Residue replacements in a nanobody designed against a Propionibacterium HTH-like domain

The target was an HTH-like domain from Propionibacterium: MSVRYRCIHREEGNYPVRSMCRWAKVSKSGYYAWRNWSKSSIAERREDLTAIIVKFFDESEQTYGYRPYGYRRIHAELTRSGIKASRDMVRKIMAAEGLVA

The starting nanobody, numbered sequentially along its chain, was: QVQLQESGGGLVQAGGSLRLSCKASGITSNDYIATWYRQAPGKERELVALIYREHVYYTVDSVKGRFTISRDNVQNTVYLEMNNLKPEDTAVYYCNAYLLSERGSYWGQGTQVTVSS

This is the structural model for those sequences.
Amino acid sequence: MSVRYRCIHREEGNYPVRSMCRWAKVSKSGYYAWRNWSKSSIAERREDLTAIIVKFFDESEQTYGYRPYGYRRIHAELTRSGIKASRDMVRKIMAAEGLVA
Amino acid sequence: QVQLQESGGGLVQAGGSLRLSCKASGITSNDYIATWYRQAPGKERELVALIYREHVYYTVDSVKGRFTISRDNVQNTVYLEMNNLKPEDTAVYYCNAYLLSERGSYWGQGTQVTVSS
């Protein structure tokens, strides 16, 4: 079920949601309920993780002056701190925020 | 002007409890990452616990189940409840507030916690 919803979500803007729901054999109300719930929980935690990554990036700059950590070192710092995030997720977030080592 | 004022430190026997407070002034919202750090003599500063918004994202393993970070947004105060204290918890404890809007940290002066055996 969530695989079908993710496919629909990826193609929003390309096709009408009603049509994609018919093609995927899911209800429109079910799709919007999934999207709203997913946005509220996943987006909020993604925003929090982003803020924490920015904090750790800025602190590495203060410590070393002019050579802030790249995503591998930030990921290592998050792991040492016990904060769960994949290395690839850290890389993507840092790229999206313009955090350059 | 943002200022952090720590309180609640002191001397306590092993097995005892303390509650540290960090009152933030000059911050008009709760949109900051609050962190407790500690530094024992001769050691590097260690992240103890981190809270952002209403979620605790980190508590160091050595204090899990004993220390709890929390915040009171009405009083703009961050707490560290410390229970079952051990001599190895002896350190200067620092409060930190990181404001994403400024991309900058503010630090308290530190409060000494000494746990006697």

All structures were modeled rather than measured, and every effect on binding should be read as a prediction drawn from them.

The first candidate carried methionine in place of Tyr57 in CDR2 and glycine in place of Tyr98 in CDR3. The predicted effect was strongly negative relative to the starting design, which remained the template, meaning the best design so far. Tyr57 had hydrogen-bonded to target Asp48 and rested against Ile52, while Tyr98 had lain against target Lys55 and Asp58, hydrogen-bonding to the latter. The candidate could not be placed reliably on the target, and the costs of losing the two rings could not be separated.

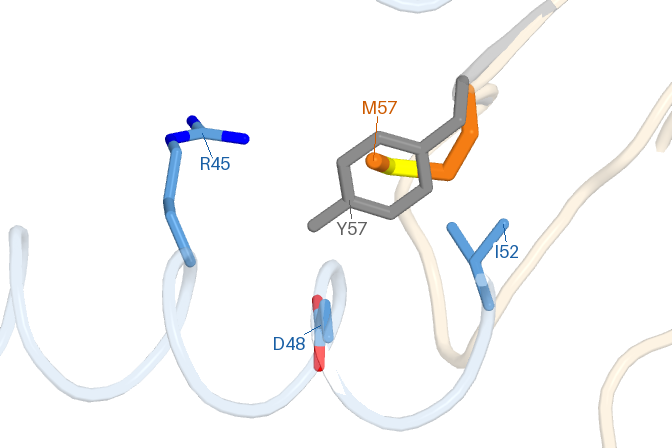
Methionine (orange) in place of Tyr57 (gray), overlaid on the template's pose, with target Arg45, Asp48 and Ile52 in blue. The close-ups each come from a single predicted structure, whose polar contacts are dashed; the discussion ignores those that don't recur across predictions.

Phenylalanine in place of Tyr58 in CDR2, together with glycine in place of Tyr98, was expected to hurt. Phenylalanine stayed against target Ser81 but, lacking a hydroxyl, lost the hydrogen bond to its backbone, and contact with Gly82 also lapsed. Glycine offered nothing to target Lys55 or Asp58, and binder Leu100 parted from target Val54. Either replacement may have contributed.

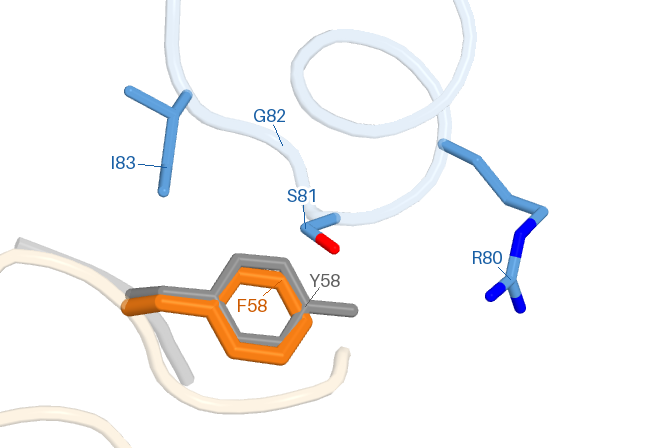
Phenylalanine in place of Tyr58, with target Arg80, Ser81, Gly82 and Ile83.

Arginine in place of Thr35 in CDR1 and asparagine in place of Arg53 in CDR2 were together predicted to be very harmful. Thr35 had only grazed target Lys55, whereas Arg53 had formed salt bridges with target Glu47 and Asp48. No dependable model of the complex emerged. A bulky cation near the target lysine was a plausible cause, although the pairing left this unresolved.

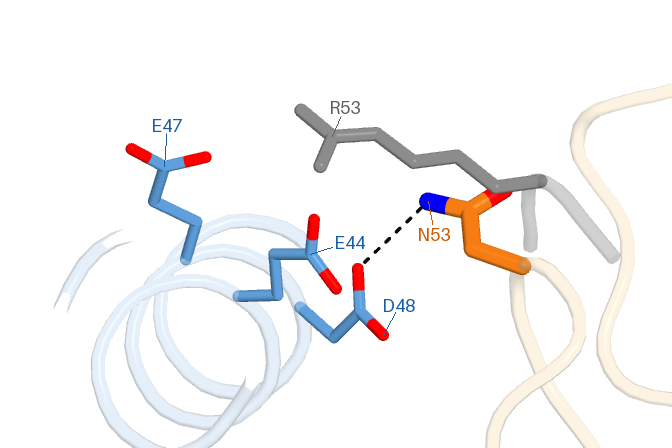
Asparagine in place of Arg53, with target Glu44, Glu47 and Asp48.

Serine in place of both Thr35 and Arg53 was predicted to be harmless, though no improvement, and the template was retained. Ser35 kept the faint contact with target Lys55, and Ser53 exchanged the salt bridges for a hydrogen bond to target Asp48. Binder Leu50 also gained contact with target Lys55 and Phe56. The salt bridges thus appeared dispensable in this setting, perhaps because the new contacts compensated.

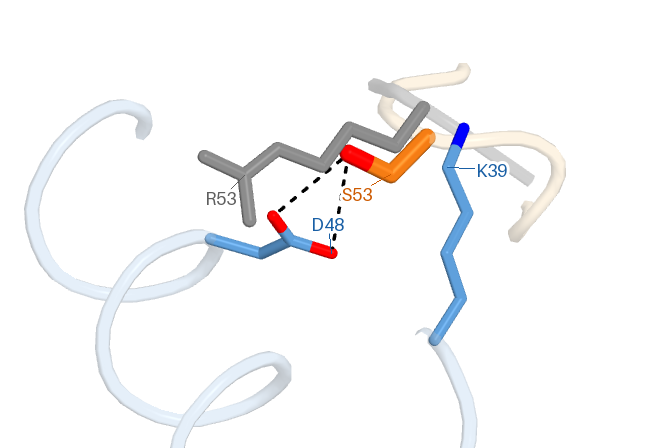
Serine in place of Arg53, with the template overlaid on the new pose and target Lys39 and Asp48 shown.

With arginine in place of Tyr57 in CDR2, the predicted effect was positive, and this candidate became the template. The arginine made no lasting contact, giving up the tyrosine's interactions with target Asp48 and Ile52. Instead, binder Val56 met Asp48, binder Tyr58 shifted from target Ser81 and Gly82 to Ile52, and framework Leu47 reached Ser81, while binder Leu100 lost target Val54. The benefit may have come from this rearrangement, since no direct contact of the arginine explained it.

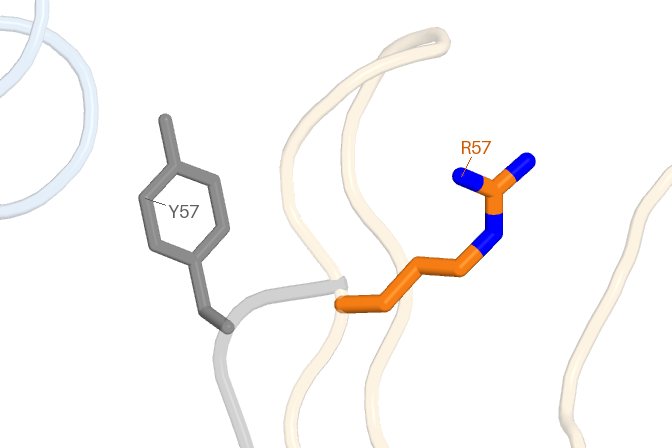
Arginine in place of Tyr57, with the earlier template overlaid on the new pose and no target residue near enough to draw.

Isoleucine in place of Arg103 in CDR3 was predicted to be harmful. Arginine had rested against target Val54 and Asp58 and formed a salt bridge with the aspartate. Isoleucine scarcely reached Asp58, and framework Tyr37 lost its hydrogen bond to target Glu59. This site probably favored a long side chain able to cover the valine while bringing a positive charge to the acid.

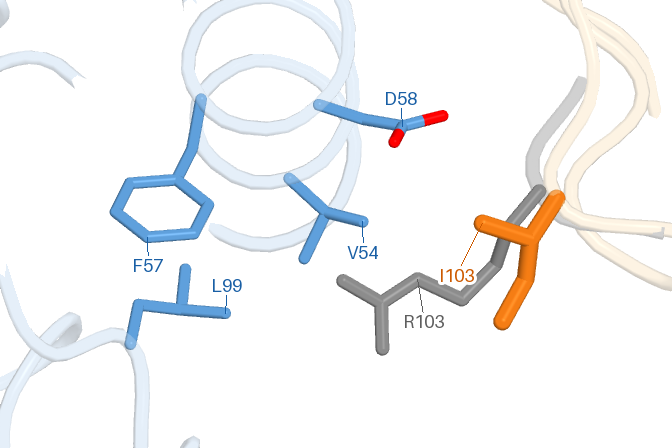
Isoleucine in place of Arg103, with target Val54, Phe57, Asp58 and Leu99.

The next candidate had glutamate in place of Ile33 in CDR1 and isoleucine in place of Tyr58, a combination expected to hurt greatly. Glu33 kept contact with target Ala51 and Lys55 but not Ile52. Ile58 likewise left Ile52, touching target Ser81 and Ile83, and binder Leu47 lost Ser81. Uncovering the hydrophobic Ile52 while placing a charge nearby may have accounted for the decline.

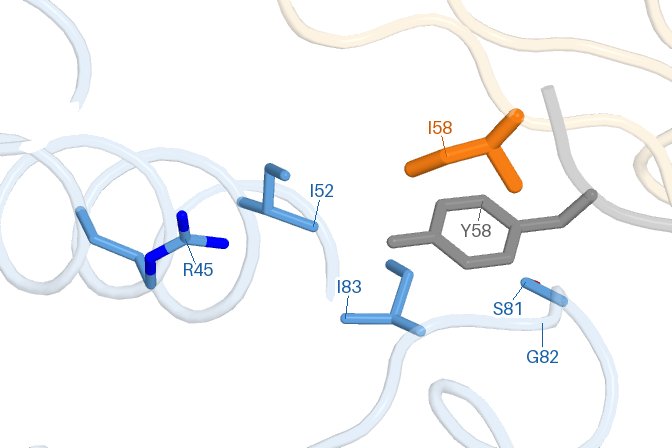
Isoleucine in place of Tyr58, with target Arg45, Ile52, Ser81, Gly82 and Ile83.

For lysine in place of Ser29 in CDR1 with valine in place of Asn96 in CDR3, the predicted effect was negative. Position 29 had no persistent contact in either form. Asn96 had hydrogen-bonded to target Lys55, which a valine side chain cannot do, and Val96 only brushed target Glu59. The missing bond seemed the likelier cause, and new contact between binder Leu50 and target Lys55 did not rescue the candidate.

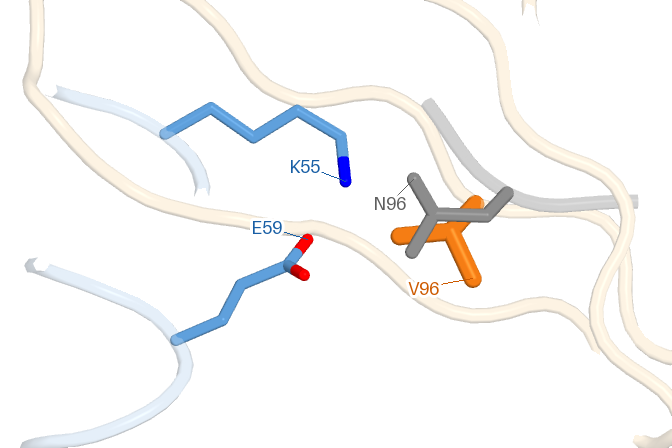
Valine in place of Asn96, with target Lys55 and Glu59.

Threonine in place of Asp31 in CDR1, combined with leucine in place of Arg103, was predicted to be very harmful. Neither residue at position 31 engaged the target consistently. Leucine lost the salt bridge to target Asp58 and made only glancing contact with that residue, Val54 and Gln62. As with isoleucine, hydrophobic bulk seemed a poor substitute for arginine, although an indirect effect of Thr31 could not be excluded.

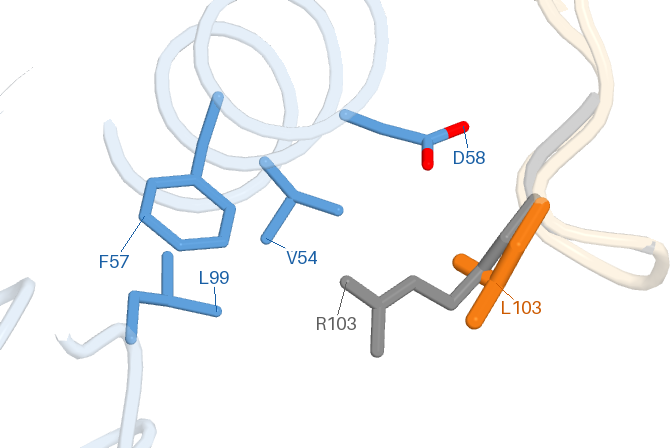
Leucine in place of Arg103, with target Val54, Phe57, Asp58 and Leu99.

Glutamine in place of Tyr98, made alone, had a strongly negative predicted effect. Tyrosine had spanned target Lys55 and Asp58 and hydrogen-bonded to the aspartate, and without it the binder had no reliably modeled position. This isolated Tyr98 as important. Glutamine can also form hydrogen bonds, so the broad, rigid ring was probably part of what the site required.

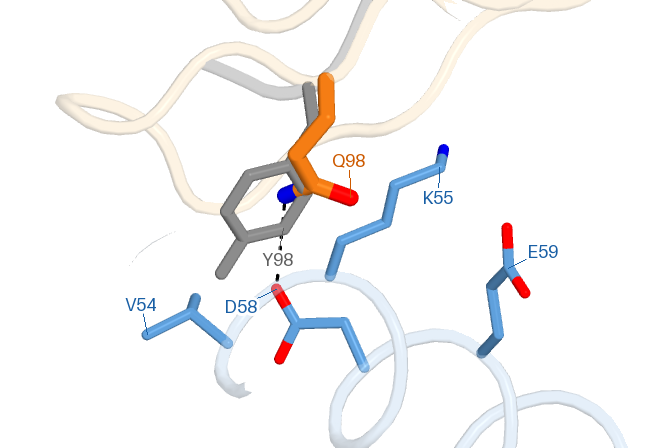
Glutamine in place of Tyr98, with target Val54, Lys55, Asp58 and Glu59.

Glycine in place of Glu54 in CDR2 was expected neither to help nor to hurt, and it was not carried forward. Neither residue held a stable contact with the target, which suggested that the side chain at this position contributed little to the interface.

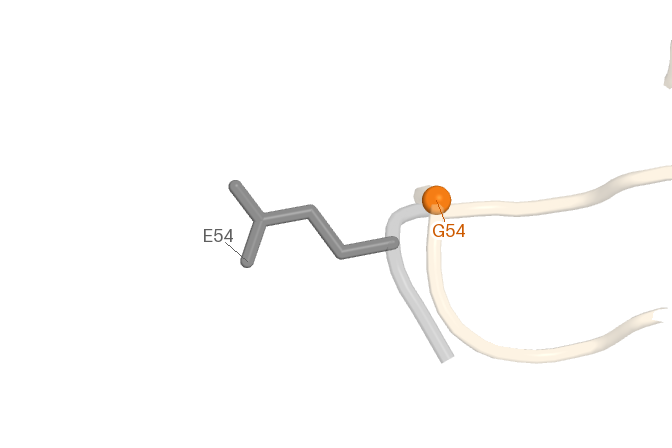
Glycine in place of Glu54, with no target residue near enough to draw.

Leucine in place of Val56 in CDR2 was expected to hurt. The longer side chain kept valine's contact with target Asp48 and also reached Ile52, but binder Tyr58 moved off Ile52 and onto target Gly82. Leucine may therefore have displaced a neighbor, so that its added contact brought no net gain.

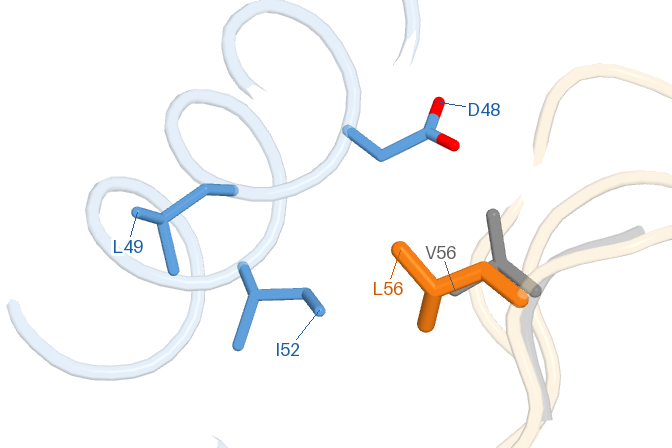
Leucine in place of Val56, with target Asp48, Leu49 and Ile52.

With histidine in place of Tyr58 and glutamine in place of Tyr98, the predicted effect was strongly negative. Histidine kept target Ile83 and hydrogen-bonded to the Ser81 backbone but lost Ile52. Glutamine could be modeled at the interface this time, touching target Lys55 and hydrogen-bonding to Asp58, though without the ring's close fit against the aspartate. Binder Ser105 also lost a hydrogen bond to target Glu59. The result was consistent with a hydrogen bond alone being insufficient at position 98.

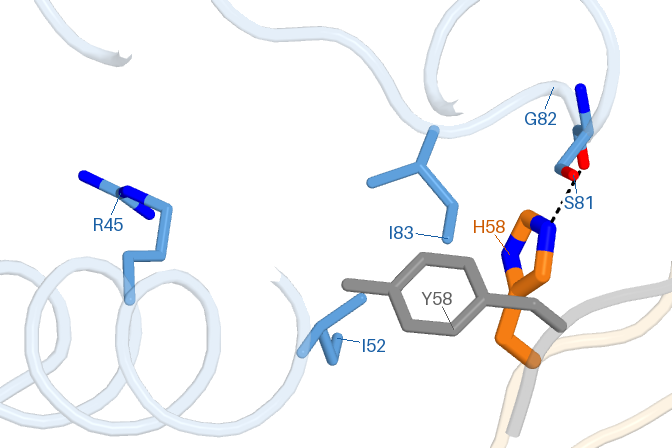
Histidine in place of Tyr58, with target Arg45, Ile52, Ser81, Gly82 and Ile83.

Isoleucine in place of Val56, paired with asparagine in place of Arg103, was predicted to be very harmful. Like leucine, Ile56 reached target Ile52 while binder Tyr58 withdrew from it. The short, neutral Asn103 lost the salt bridge and merely skimmed target Val54 and Asp58. Both changes resembled earlier unfavorable ones, and their costs may have added together.

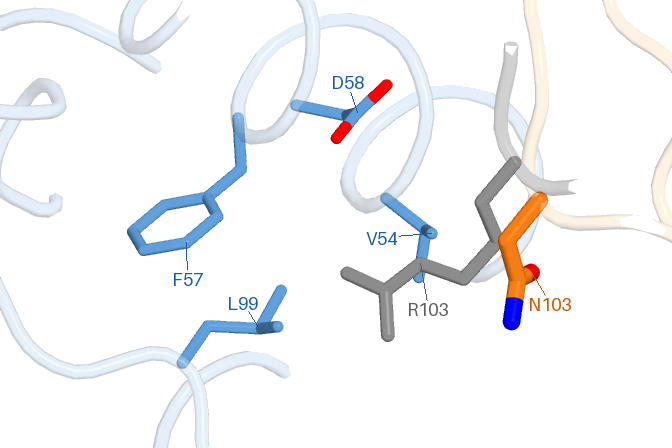
Asparagine in place of Arg103, with target Val54, Phe57, Asp58 and Leu99.

Lysine in place of His55 and glutamate in place of Tyr58, both in CDR2, were expected to help, and the pair joined Arg57 in the template. His55 had hydrogen-bonded to target Asp48, whereas the longer, charged lysine lay against target Glu44 and formed a salt bridge with it. Glu58 kept target Ile83 and exchanged Ile52 for Gly82. Binder Val56 gained target Ile52 and binder Leu50 gained target Phe56, although Ser105 lost its bond to target Glu59. The new charge pair and hydrophobic contacts were plausible sources of the gain, but neither replacement was tested alone.

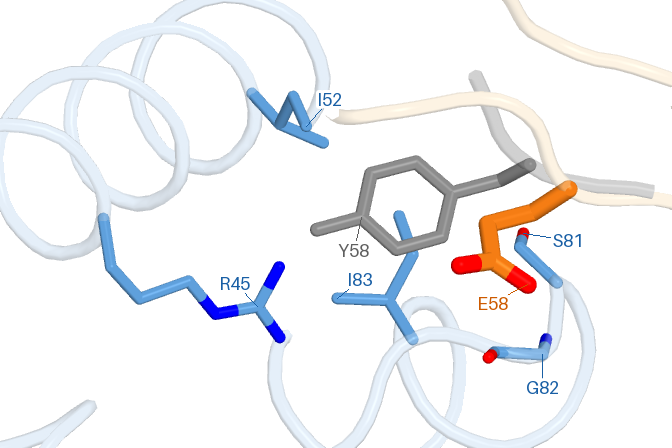
Glutamate in place of Tyr58, with target Arg45, Ile52, Ser81, Gly82 and Ile83.

Isoleucine in place of Thr59 in CDR2, with leucine in place of Arg103, was expected to hurt severely. Position 59 lost its marginal contact with target Ser81 and Gly82. Leucine again made only slight contact with target Val54 and Asp58 and could form no salt bridge. Binder Thr35 lost a hydrogen bond to target Lys55, and the binder's own Lys55 sat less closely against target Glu44. Removal of Arg103 was probably a major factor, given the earlier candidates lacking it.

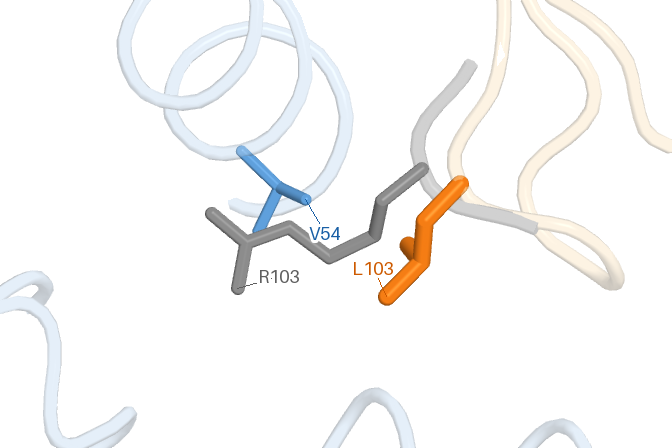
Leucine in place of Arg103, with the template overlaid on the new pose and target Val54 shown.

For phenylalanine in place of Ile33 in CDR1 with histidine in place of Tyr52 in CDR2, the predicted effect was strongly negative. Phe33 retained contact with target Ala51, Ile52 and Lys55, but His52 only grazed target Asp48, where tyrosine had covered both Asp48 and Ala51. Binder Leu50 left target Ile52 and Phe56, and Thr35 lost its hydrogen bond. New contacts by binder Val60, Arg103 and Ser105 did not compensate. Extra bulk at position 33, a smaller ring at position 52, or both may have disturbed the central fit.

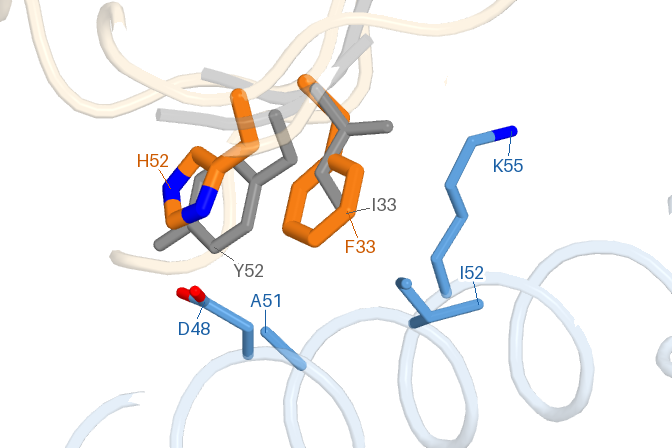
Phenylalanine in place of Ile33 and histidine in place of Tyr52, with target Asp48, Ala51, Ile52 and Lys55.

Isoleucine in place of Asn96 and phenylalanine in place of Tyr98, both in CDR3, were predicted to be very harmful. The pair removed the amide that had bonded to target Lys55 and the hydroxyl suited to bonding with target Asp58. No trustworthy bound arrangement was obtained. This charged patch probably needed polar partners, though neither loss could be singled out.

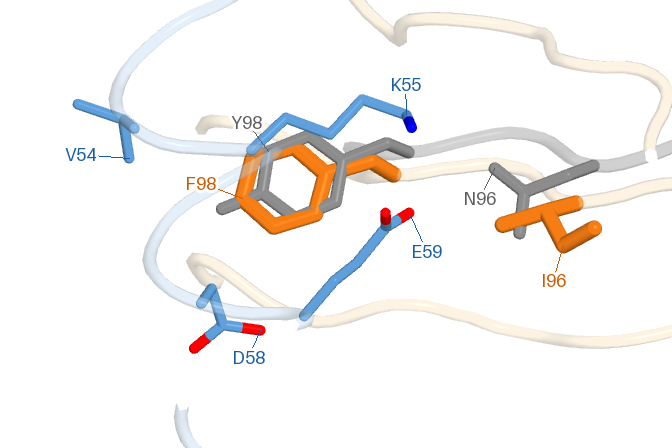
Phenylalanine in place of Tyr98 and isoleucine in place of Asn96, with target Val54, Lys55, Asp58 and Glu59.

Leucine in place of Arg53 in CDR2, with aspartate in place of Ser105 in CDR3, was expected to hurt greatly. Leucine lost the salt bridges to target Glu47 and Asp48 and, unlike the serine tried earlier, offered no hydrogen bond in return. Position 105 shifted its faint contact from target Glu59 to Gln62, and binder Thr35 lost its bond to target Lys55. A nonpolar group facing acids and a new negative charge near Glu59 could each have contributed.

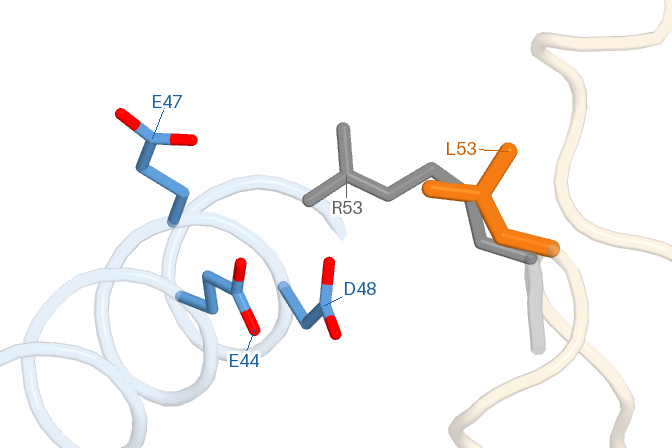
Leucine in place of Arg53, with target Glu44, Glu47 and Asp48.

The best design overall carried lysine in place of His55, arginine in place of Tyr57 and glutamate in place of Tyr58. Their combined predicted effect was strongly positive relative to the start, and the interface was modeled with confidence.

Its sequence was: QVQLQESGGGLVQAGGSLRLSCKASGITSNDYIATWYRQAPGKERELVALIYREKVRETVDSVKGRFTISRDNVQNTVYLEMNNLKPEDTAVYYCNAYLLSERGSYWGQGTQVTVSS

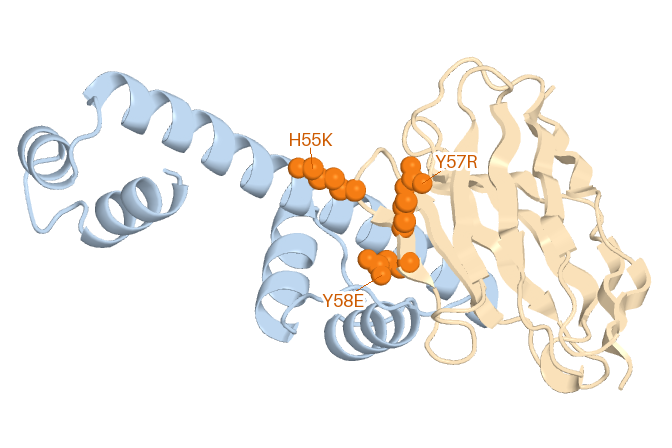
The final complex, with the target in pale blue, the binder in pale orange and side chains differing from the start as orange spheres.

Taken together, the predictions favored a binder that covered the target's hydrophobic helical surface and met the surrounding charges with polar partners. Binder Ile33, Leu47, Leu50, Tyr52, Val56 and Leu100 covered target Ala51, Ile52, Val54 and Phe56. Target Lys55 took hydrogen bonds with binder Thr35, Tyr37 and Asn96, and Tyr37 also bonded to target Glu59. The clearest preferences, each supported by a single replacement, were for tyrosine at binder position 98 and arginine at 103, both engaging target Asp58. In CDR2, the preferred design set basic residues at 53 and 55 against target Glu44, Glu47 and Asp48, although serine at 53 was tolerated alongside Ser35. Arginine was favored over tyrosine at 57, apparently indirectly, and glutamate at 58 was favored in combination with lysine at 55.

The predictions argued against shorter, uncharged residues at binder position 103, loss of the ring at 98 and enlargement of Val56. On the weaker evidence of paired replacements, they also disfavored charge or extra bulk at 33, arginine at 35, histidine at 52 and nonpolar side chains at 53 or 96.